The target is the N-acetyltransferase GCN5 from Paenibacillaceae.

Target sequence: MSSLHYFPMTEDYASIIAKWTYDEPYSLYSMDGDEDTIAEFMNGDYFYALDNDNVLIGYICTGNSARVPGGYDIGIYHHDTYIDFGLGLHPEFTGKGMGSGFVTSSLEFIRERYQVTDIQLVVATFNERAIKVYERAGFVKGPLFQSKVGDQDIDFIVMRYSMQA

Starting nanobody, numbered sequentially rather than by an antibody scheme: EVQLLESGGGEVQPGGSLRLSCAASGFTISRRDVSWYRQAPGKQREWVSTISSSGSTDYAESVKGRFTISRDNAKNTLYLQMSSLRAEDTAVYYCAKLSSPGGMHPGSVSSWGQGTLVTVKP

All structures and binding effects described here are computed predictions, not measurements.

What do Pro106Gly and Gly107Gln do in the binder's CDR3 loop? Pro106 rests against target Leu28, Tyr29 and Val149, while Gly107 only grazes target Pro69 and Val149.

Prediction: The pair is computed to be favorable, and this mutant becomes the parent, the design on which further substitutions are made. Gly106 keeps only faint contact, but Gln107 packs against target Val149, and binder Val109 settles onto target Pro69 and Tyr72. These gains may outweigh the packing given up by the proline and some contacts lost at binder Ser100.

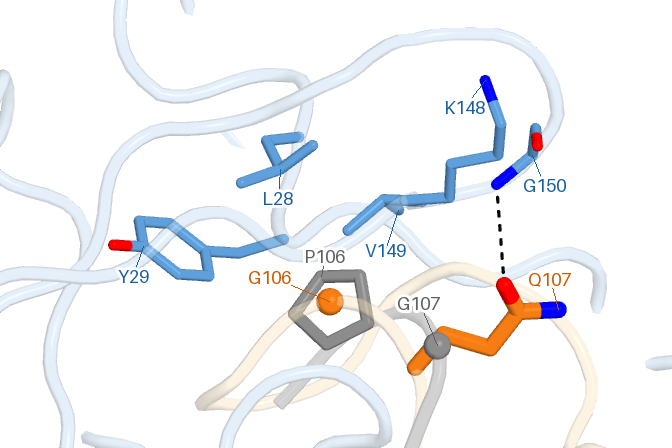
Pro106Gly and Gly107Gln near target Leu28, Tyr29 and Val149, with old side chains gray, new ones orange and target residues blue. Only one of the repeated predictions is pictured each time, with dashes for its possible hydrogen bonds; the text counts only contacts that most of the models share.

How does a mutant with Asp33Met and Ser100Val fare? Asp33 in CDR1 has no consistent target contact, whereas Ser100 in CDR3 hydrogen-bonds to target Thr37 and, through its backbone, to Glu40.

Prediction: It scores far below the parent and cannot be placed reliably on the target. Valine lacks the hydroxyl that bonds to Thr37, which may matter, though Asp33 could also support the binder's own shape.

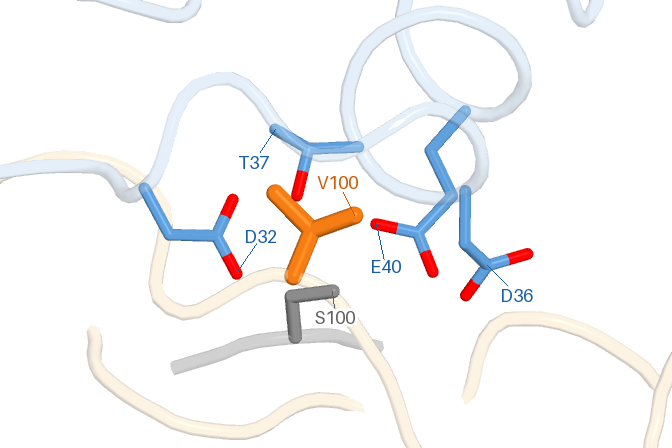
Ser100Val, overlaid on the parent's pose, beside target Asp36, Thr37 and Glu40.

What about Ser100Thr with Gln107Gly? Ser100 bonds to target Thr37 and Glu40, and Gln107 lies against target Val149.

Prediction: Binding is predicted to diminish sharply, and no dependable complex emerges. Since threonine keeps a hydroxyl, suspicion falls more on Gly107, which removes a packing side chain and, next to Gly106, may leave the loop too flexible.

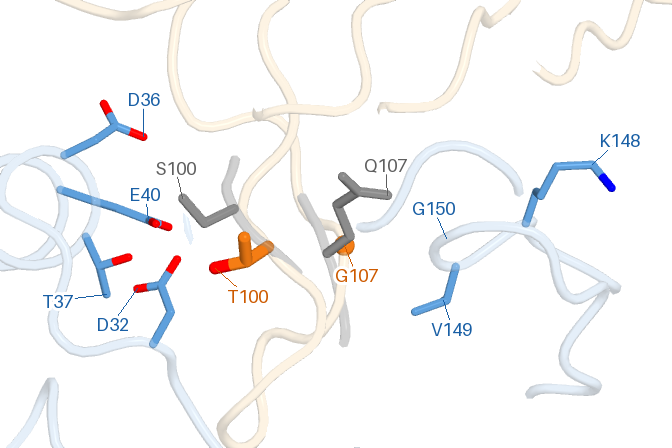
Ser100Thr and Gln107Gly with target Thr37, Glu40 and Val149.

What follows from Lys97Pro and Gly103Asn in CDR3? Lys97 forms salt bridges with target Asp36 and Glu40, and Gly103 bonds backbone to backbone with target Tyr29.

Prediction: The result is computed to be strongly unfavorable, with the binding pose unresolved. Proline removes a positive charge facing an acidic helix, and asparagine may not fit where glycine approaches the target so closely. Either could be responsible.

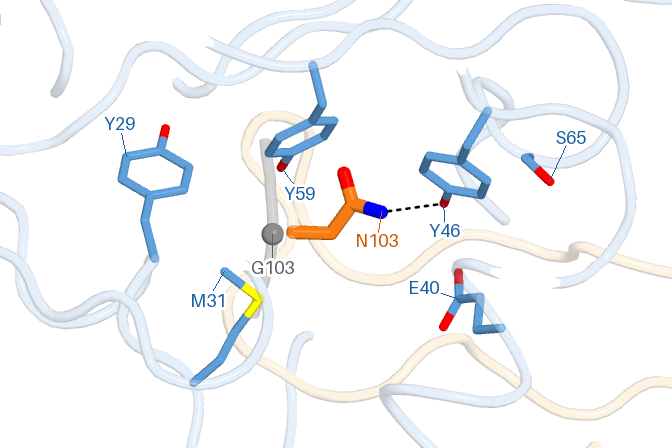
Gly103Asn among target Tyr29, Met31 and Tyr59.

How do Lys97Arg and Gly106Glu compare with the parent? Lys97 pairs with target Asp36 and Glu40, while Gly106 brushes target Leu28 and Val149.

Prediction: This mutant falls far below the parent and yields no trustworthy pose. Arginine preserves the charge, so a plausible cause is glutamate entering largely nonpolar surroundings, although arginine's extra bulk cannot be excluded.

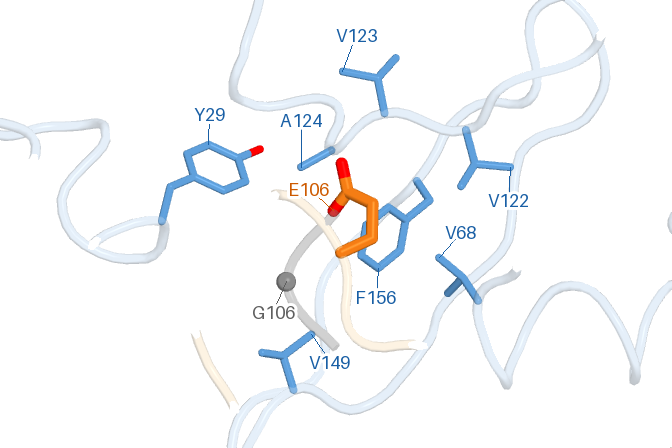
Gly106Glu near target Tyr29, Val122, Val149 and Phe156.

What happens with Arg32Met in CDR1 and Ser99Gly in CDR3? Arg32 makes salt bridges to target Asp34 and Asp36, and Ser99 lightly touches target Glu40.

Prediction: Together they are predicted to diminish binding greatly. Met32 still packs against Asp36 but cannot pair with its charge, and binder Lys97 also loses its bridge to that residue. Gly99 remains at the edge of contact. Weaker charge pairing is a likely reason, perhaps compounded by a looser CDR3.

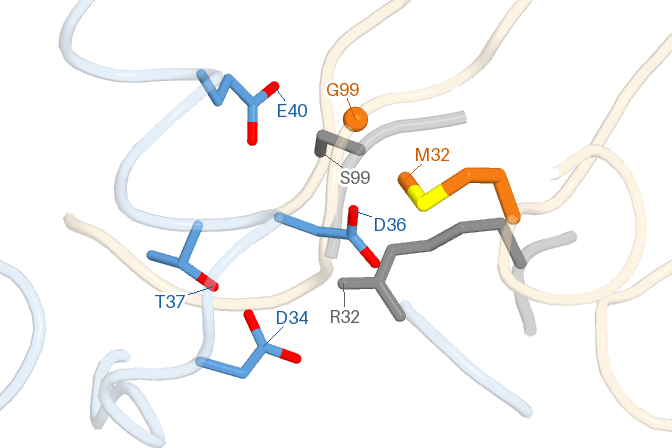
Arg32Met and Ser99Gly facing target Asp34, Asp36 and Glu40.

What is the effect of Ser52Tyr with Val109Thr? Ser52 in CDR2 has no lasting target contact, and Val109 in CDR3 sits against target Pro69 and Tyr72.

Prediction: The mutant scores above the parent and replaces it. Thr109 retains valine's packing and adds two hydrogen bonds to the backbone of target Arg67, one from its own backbone and one from its hydroxyl. Tyr52 just reaches target Lys148 and Gly150. Elsewhere, binder Arg31 gains a salt bridge to target Asp34, while binder Lys97 loses its bridge to Asp36. Adding a polar group within valine's shape seems the likelier benefit, but the two substitutions are not tested separately.

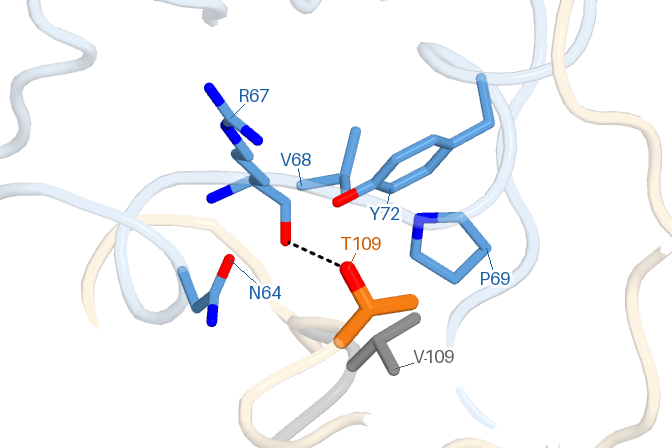
Val109Thr beside target Arg67, Pro69 and Tyr72.

Where do Tyr52Ser and Met104Phe lead? Tyr52 skims target Lys148 and Gly150, while Met104 in CDR3 packs against target Leu87 and bonds through its backbone to target Tyr59.

Prediction: They are computed to be highly unfavorable. Ser52 scarcely reaches target Asp151. Phe104 packs against target Tyr29, Leu87 and Gly88 and makes new backbone bonds, but binder Ser100, Gly103 and Gln107 lose their respective contacts with target Thr37, Tyr29 and Val149. The large ring may find room only by displacing the rest of the loop.

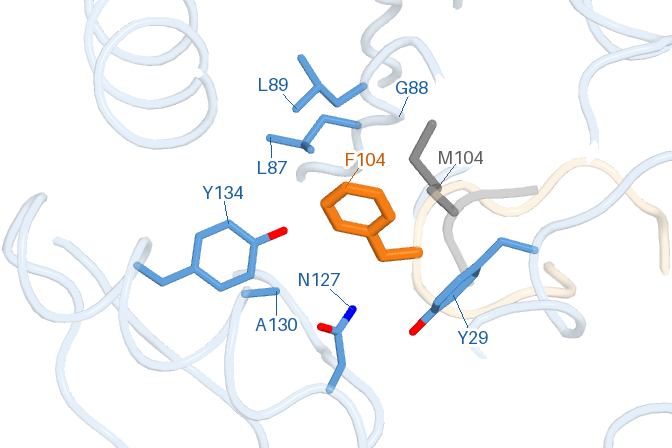
Met104Phe with target Tyr29, Leu87 and Gly88.

What if the binder takes Lys97Tyr and Leu98His? In the parent's CDR3, Lys97 bridges to target Glu40 and Leu98 leans on target Pro69.

Prediction: Modelled binding diminishes steeply, and the pose is too uncertain to read new contacts from. Losing the charge pair, making a nonpolar contact more polar, or both could account for this.

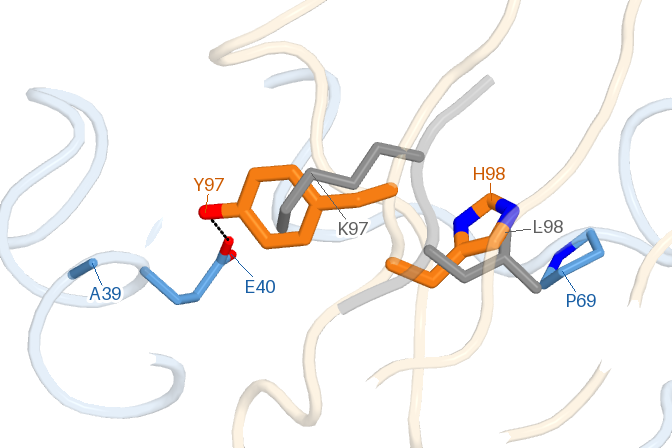
Lys97Tyr and Leu98His near target Ala39, Glu40 and Pro69.

How does the binder respond to Asp58Met and Ser110Ile? Asp58 in CDR2 forms a salt bridge with target Lys148, and Ser110 in CDR3 hydrogen-bonds to target Glu40.

Prediction: The mutant scores far below the parent, without a reliable placement on the target. Each substitution offers a hydrophobic side chain to a charged partner, so either could be costly.

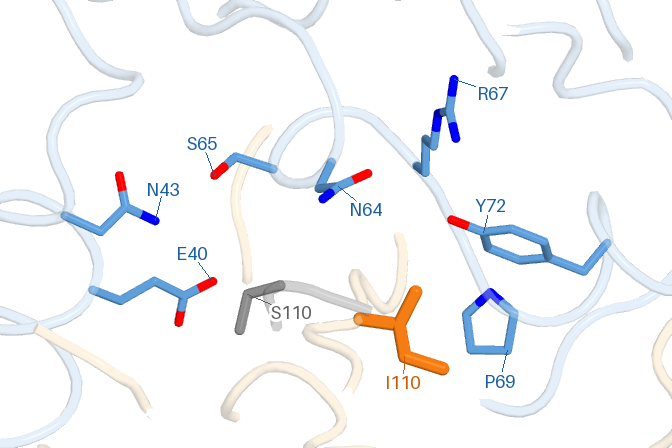
Ser110Ile among target Glu40, Asn43, Asn64 and Ser65.

What comes of Ser100Thr combined with Met104Pro? Ser100 hydrogen-bonds to target Thr37, and Met104 contacts target Leu87 and, by a backbone bond, Tyr59.

Prediction: The pair is predicted to boost binding, and both substitutions pass into the new parent. Thr100 keeps the bond to Thr37 and adds packing against target Asp36 and Thr37. Pro104 gives up the backbone bond but nestles against target Tyr59, Gly86 and Leu87, possibly stiffening the loop as well. The credit cannot be divided, but Thr100 is evidently tolerated here, which points further toward Gln107Gly as the trouble in the earlier Ser100Thr mutant.

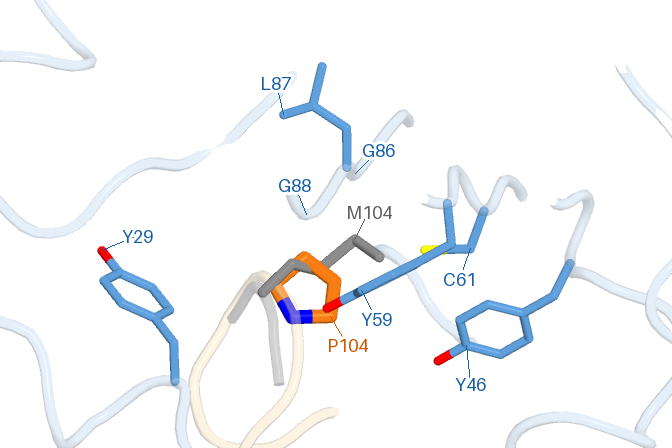
Met104Pro beside target Tyr59, Gly86 and Leu87.

What do Arg32Tyr and Lys97Ser do together? Arg32 now packs against and forms a salt bridge with target Asp36, and Lys97 pairs with target Glu40.

Prediction: The computed effect is severely unfavorable, and no clear binding arrangement is found. Two positive charges disappear from opposite the acidic helix, which probably removes an important anchor.

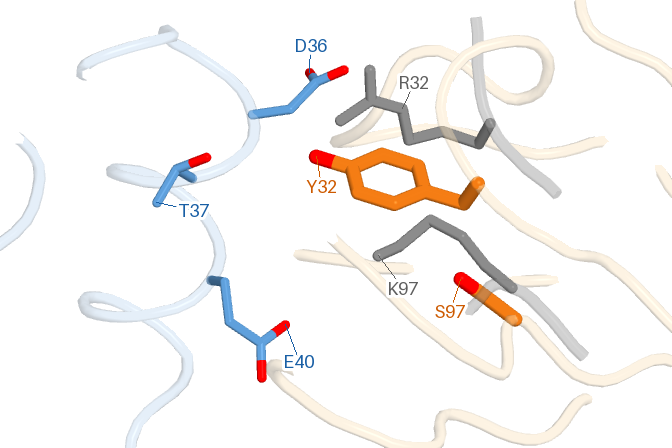
Arg32Tyr and Lys97Ser opposite target Asp36, Thr37 and Glu40.

How do Tyr52Phe and Thr109Ser fare? Tyr52 rests on target Gly150. Thr109 hydrogen-bonds to the target's Arg67 backbone and to Tyr72, while packing against Pro69 and Tyr72.

Prediction: Small as the changes are, the mutant scores far below the parent and its pose is uncertain. Serine lacks the methyl group that may provide packing and orient the hydroxyl. The parent's contacts offer no clear role for the hydroxyl lost from Tyr52, though it may contribute too.

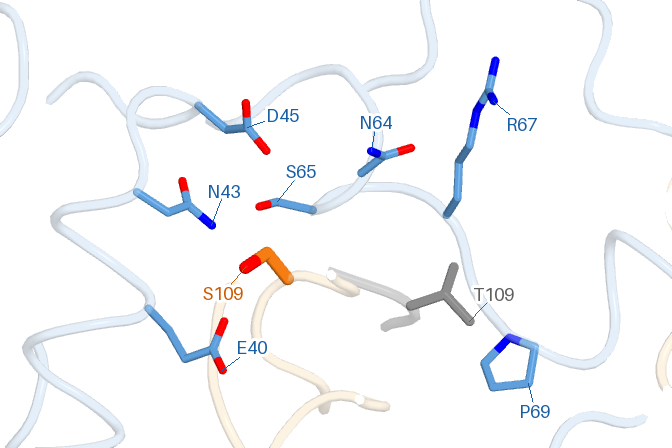
Thr109Ser, overlaid on the parent's pose, near target Asn64, Arg67 and Pro69.

What about Arg32Gly with Thr109Gln? Arg32 pairs with target Asp36, and Thr109 engages target Arg67, Pro69 and Tyr72.

Prediction: These substitutions are expected to diminish binding markedly, and they give no credible model of the complex. Glycine cannot form the salt bridge, and glutamine, though polar, may be too long to reproduce threonine's close fit.

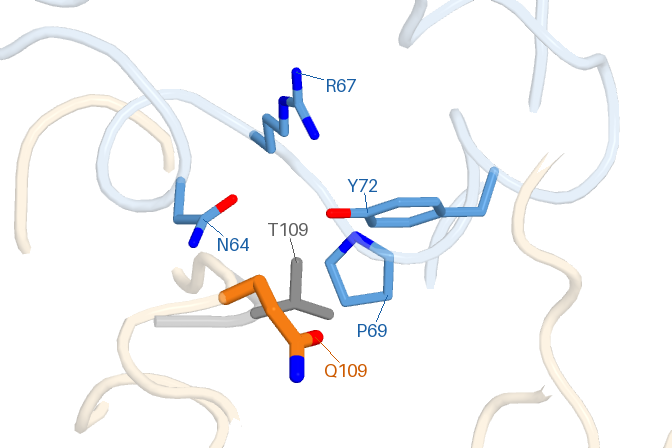
Thr109Gln with target Asn64, Arg67, Pro69 and Tyr72.

What results from Ser99Gly and Thr109Ile? Ser99 lies against target Glu40, while Thr109 combines packing on target Pro69 and Tyr72 with hydrogen bonds to Arg67 and Tyr72.

Prediction: This mutant is computed to be very unfavorable, so the parent stays. Ile109 keeps the packing but none of those hydrogen bonds, and Gly99 hardly contacts Glu40. Binder Arg45 leaves target Tyr72, and binder Ser110 trades its hydrogen bond to Glu40 for packing. New bonds from binder Thr100 and His105 apparently do not compensate. Packing alone may be insufficient at position 109, although Ser99Gly, present in two unfavorable mutants, could share the blame.

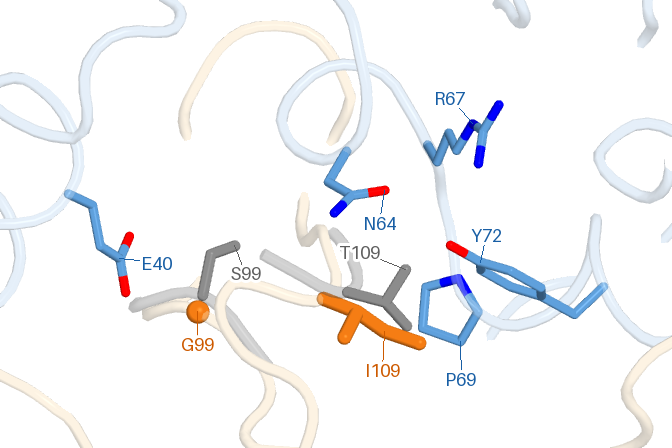
Ser99Gly and Thr109Ile near target Glu40, Arg67, Pro69 and Tyr72.

The best design overall carries Ser52Tyr, Ser100Thr, Met104Pro, Pro106Gly, Gly107Gln and Val109Thr. It scores far above the starting nanobody, and its interface is predicted with confidence.

Final sequence: EVQLLESGGGEVQPGGSLRLSCAASGFTISRRDVSWYRQAPGKQREWVSTIYSSGSTDYAESVKGRFTISRDNAKNTLYLQMSSLRAEDTAVYYCAKLSTPGGPHGQSTSSWGQGTLVTVKP

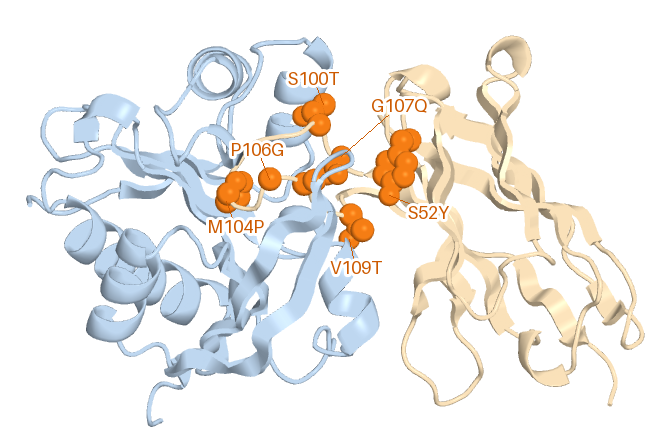
The final complex, with the target pale blue, the binder pale orange and side chains that differ from the start as orange spheres.

What does this target want from a binder? Because substitutions come in pairs, preferences at single positions are inferences. The predictions favor positive charges at binder positions 31, 32 and 97, facing target Asp34, Asp36 and Glu40, with small hydroxyl side chains at 100 and 110 bonding to target Thr37 and Glu40. At binder 109 they favor threonine, which both bonds to the target's Arg67 backbone and packs on Pro69 and Tyr72, a patch also covered by binder Leu98 and framework Tyr37, Arg45 and Trp112.

In the middle of CDR3, they favor Gly103 against the backbone of target Tyr29, a compact proline at 104, His105 against target Ala66, Val68 and Val122, and Gly106 followed by a glutamine that reaches target Val149. They argue against removing the charges opposite the acidic helix, replacing hydrogen-bonding hydroxyls with hydrocarbon, placing a bulky ring at 104 or an acid at 106, and adding more glycines to this loop.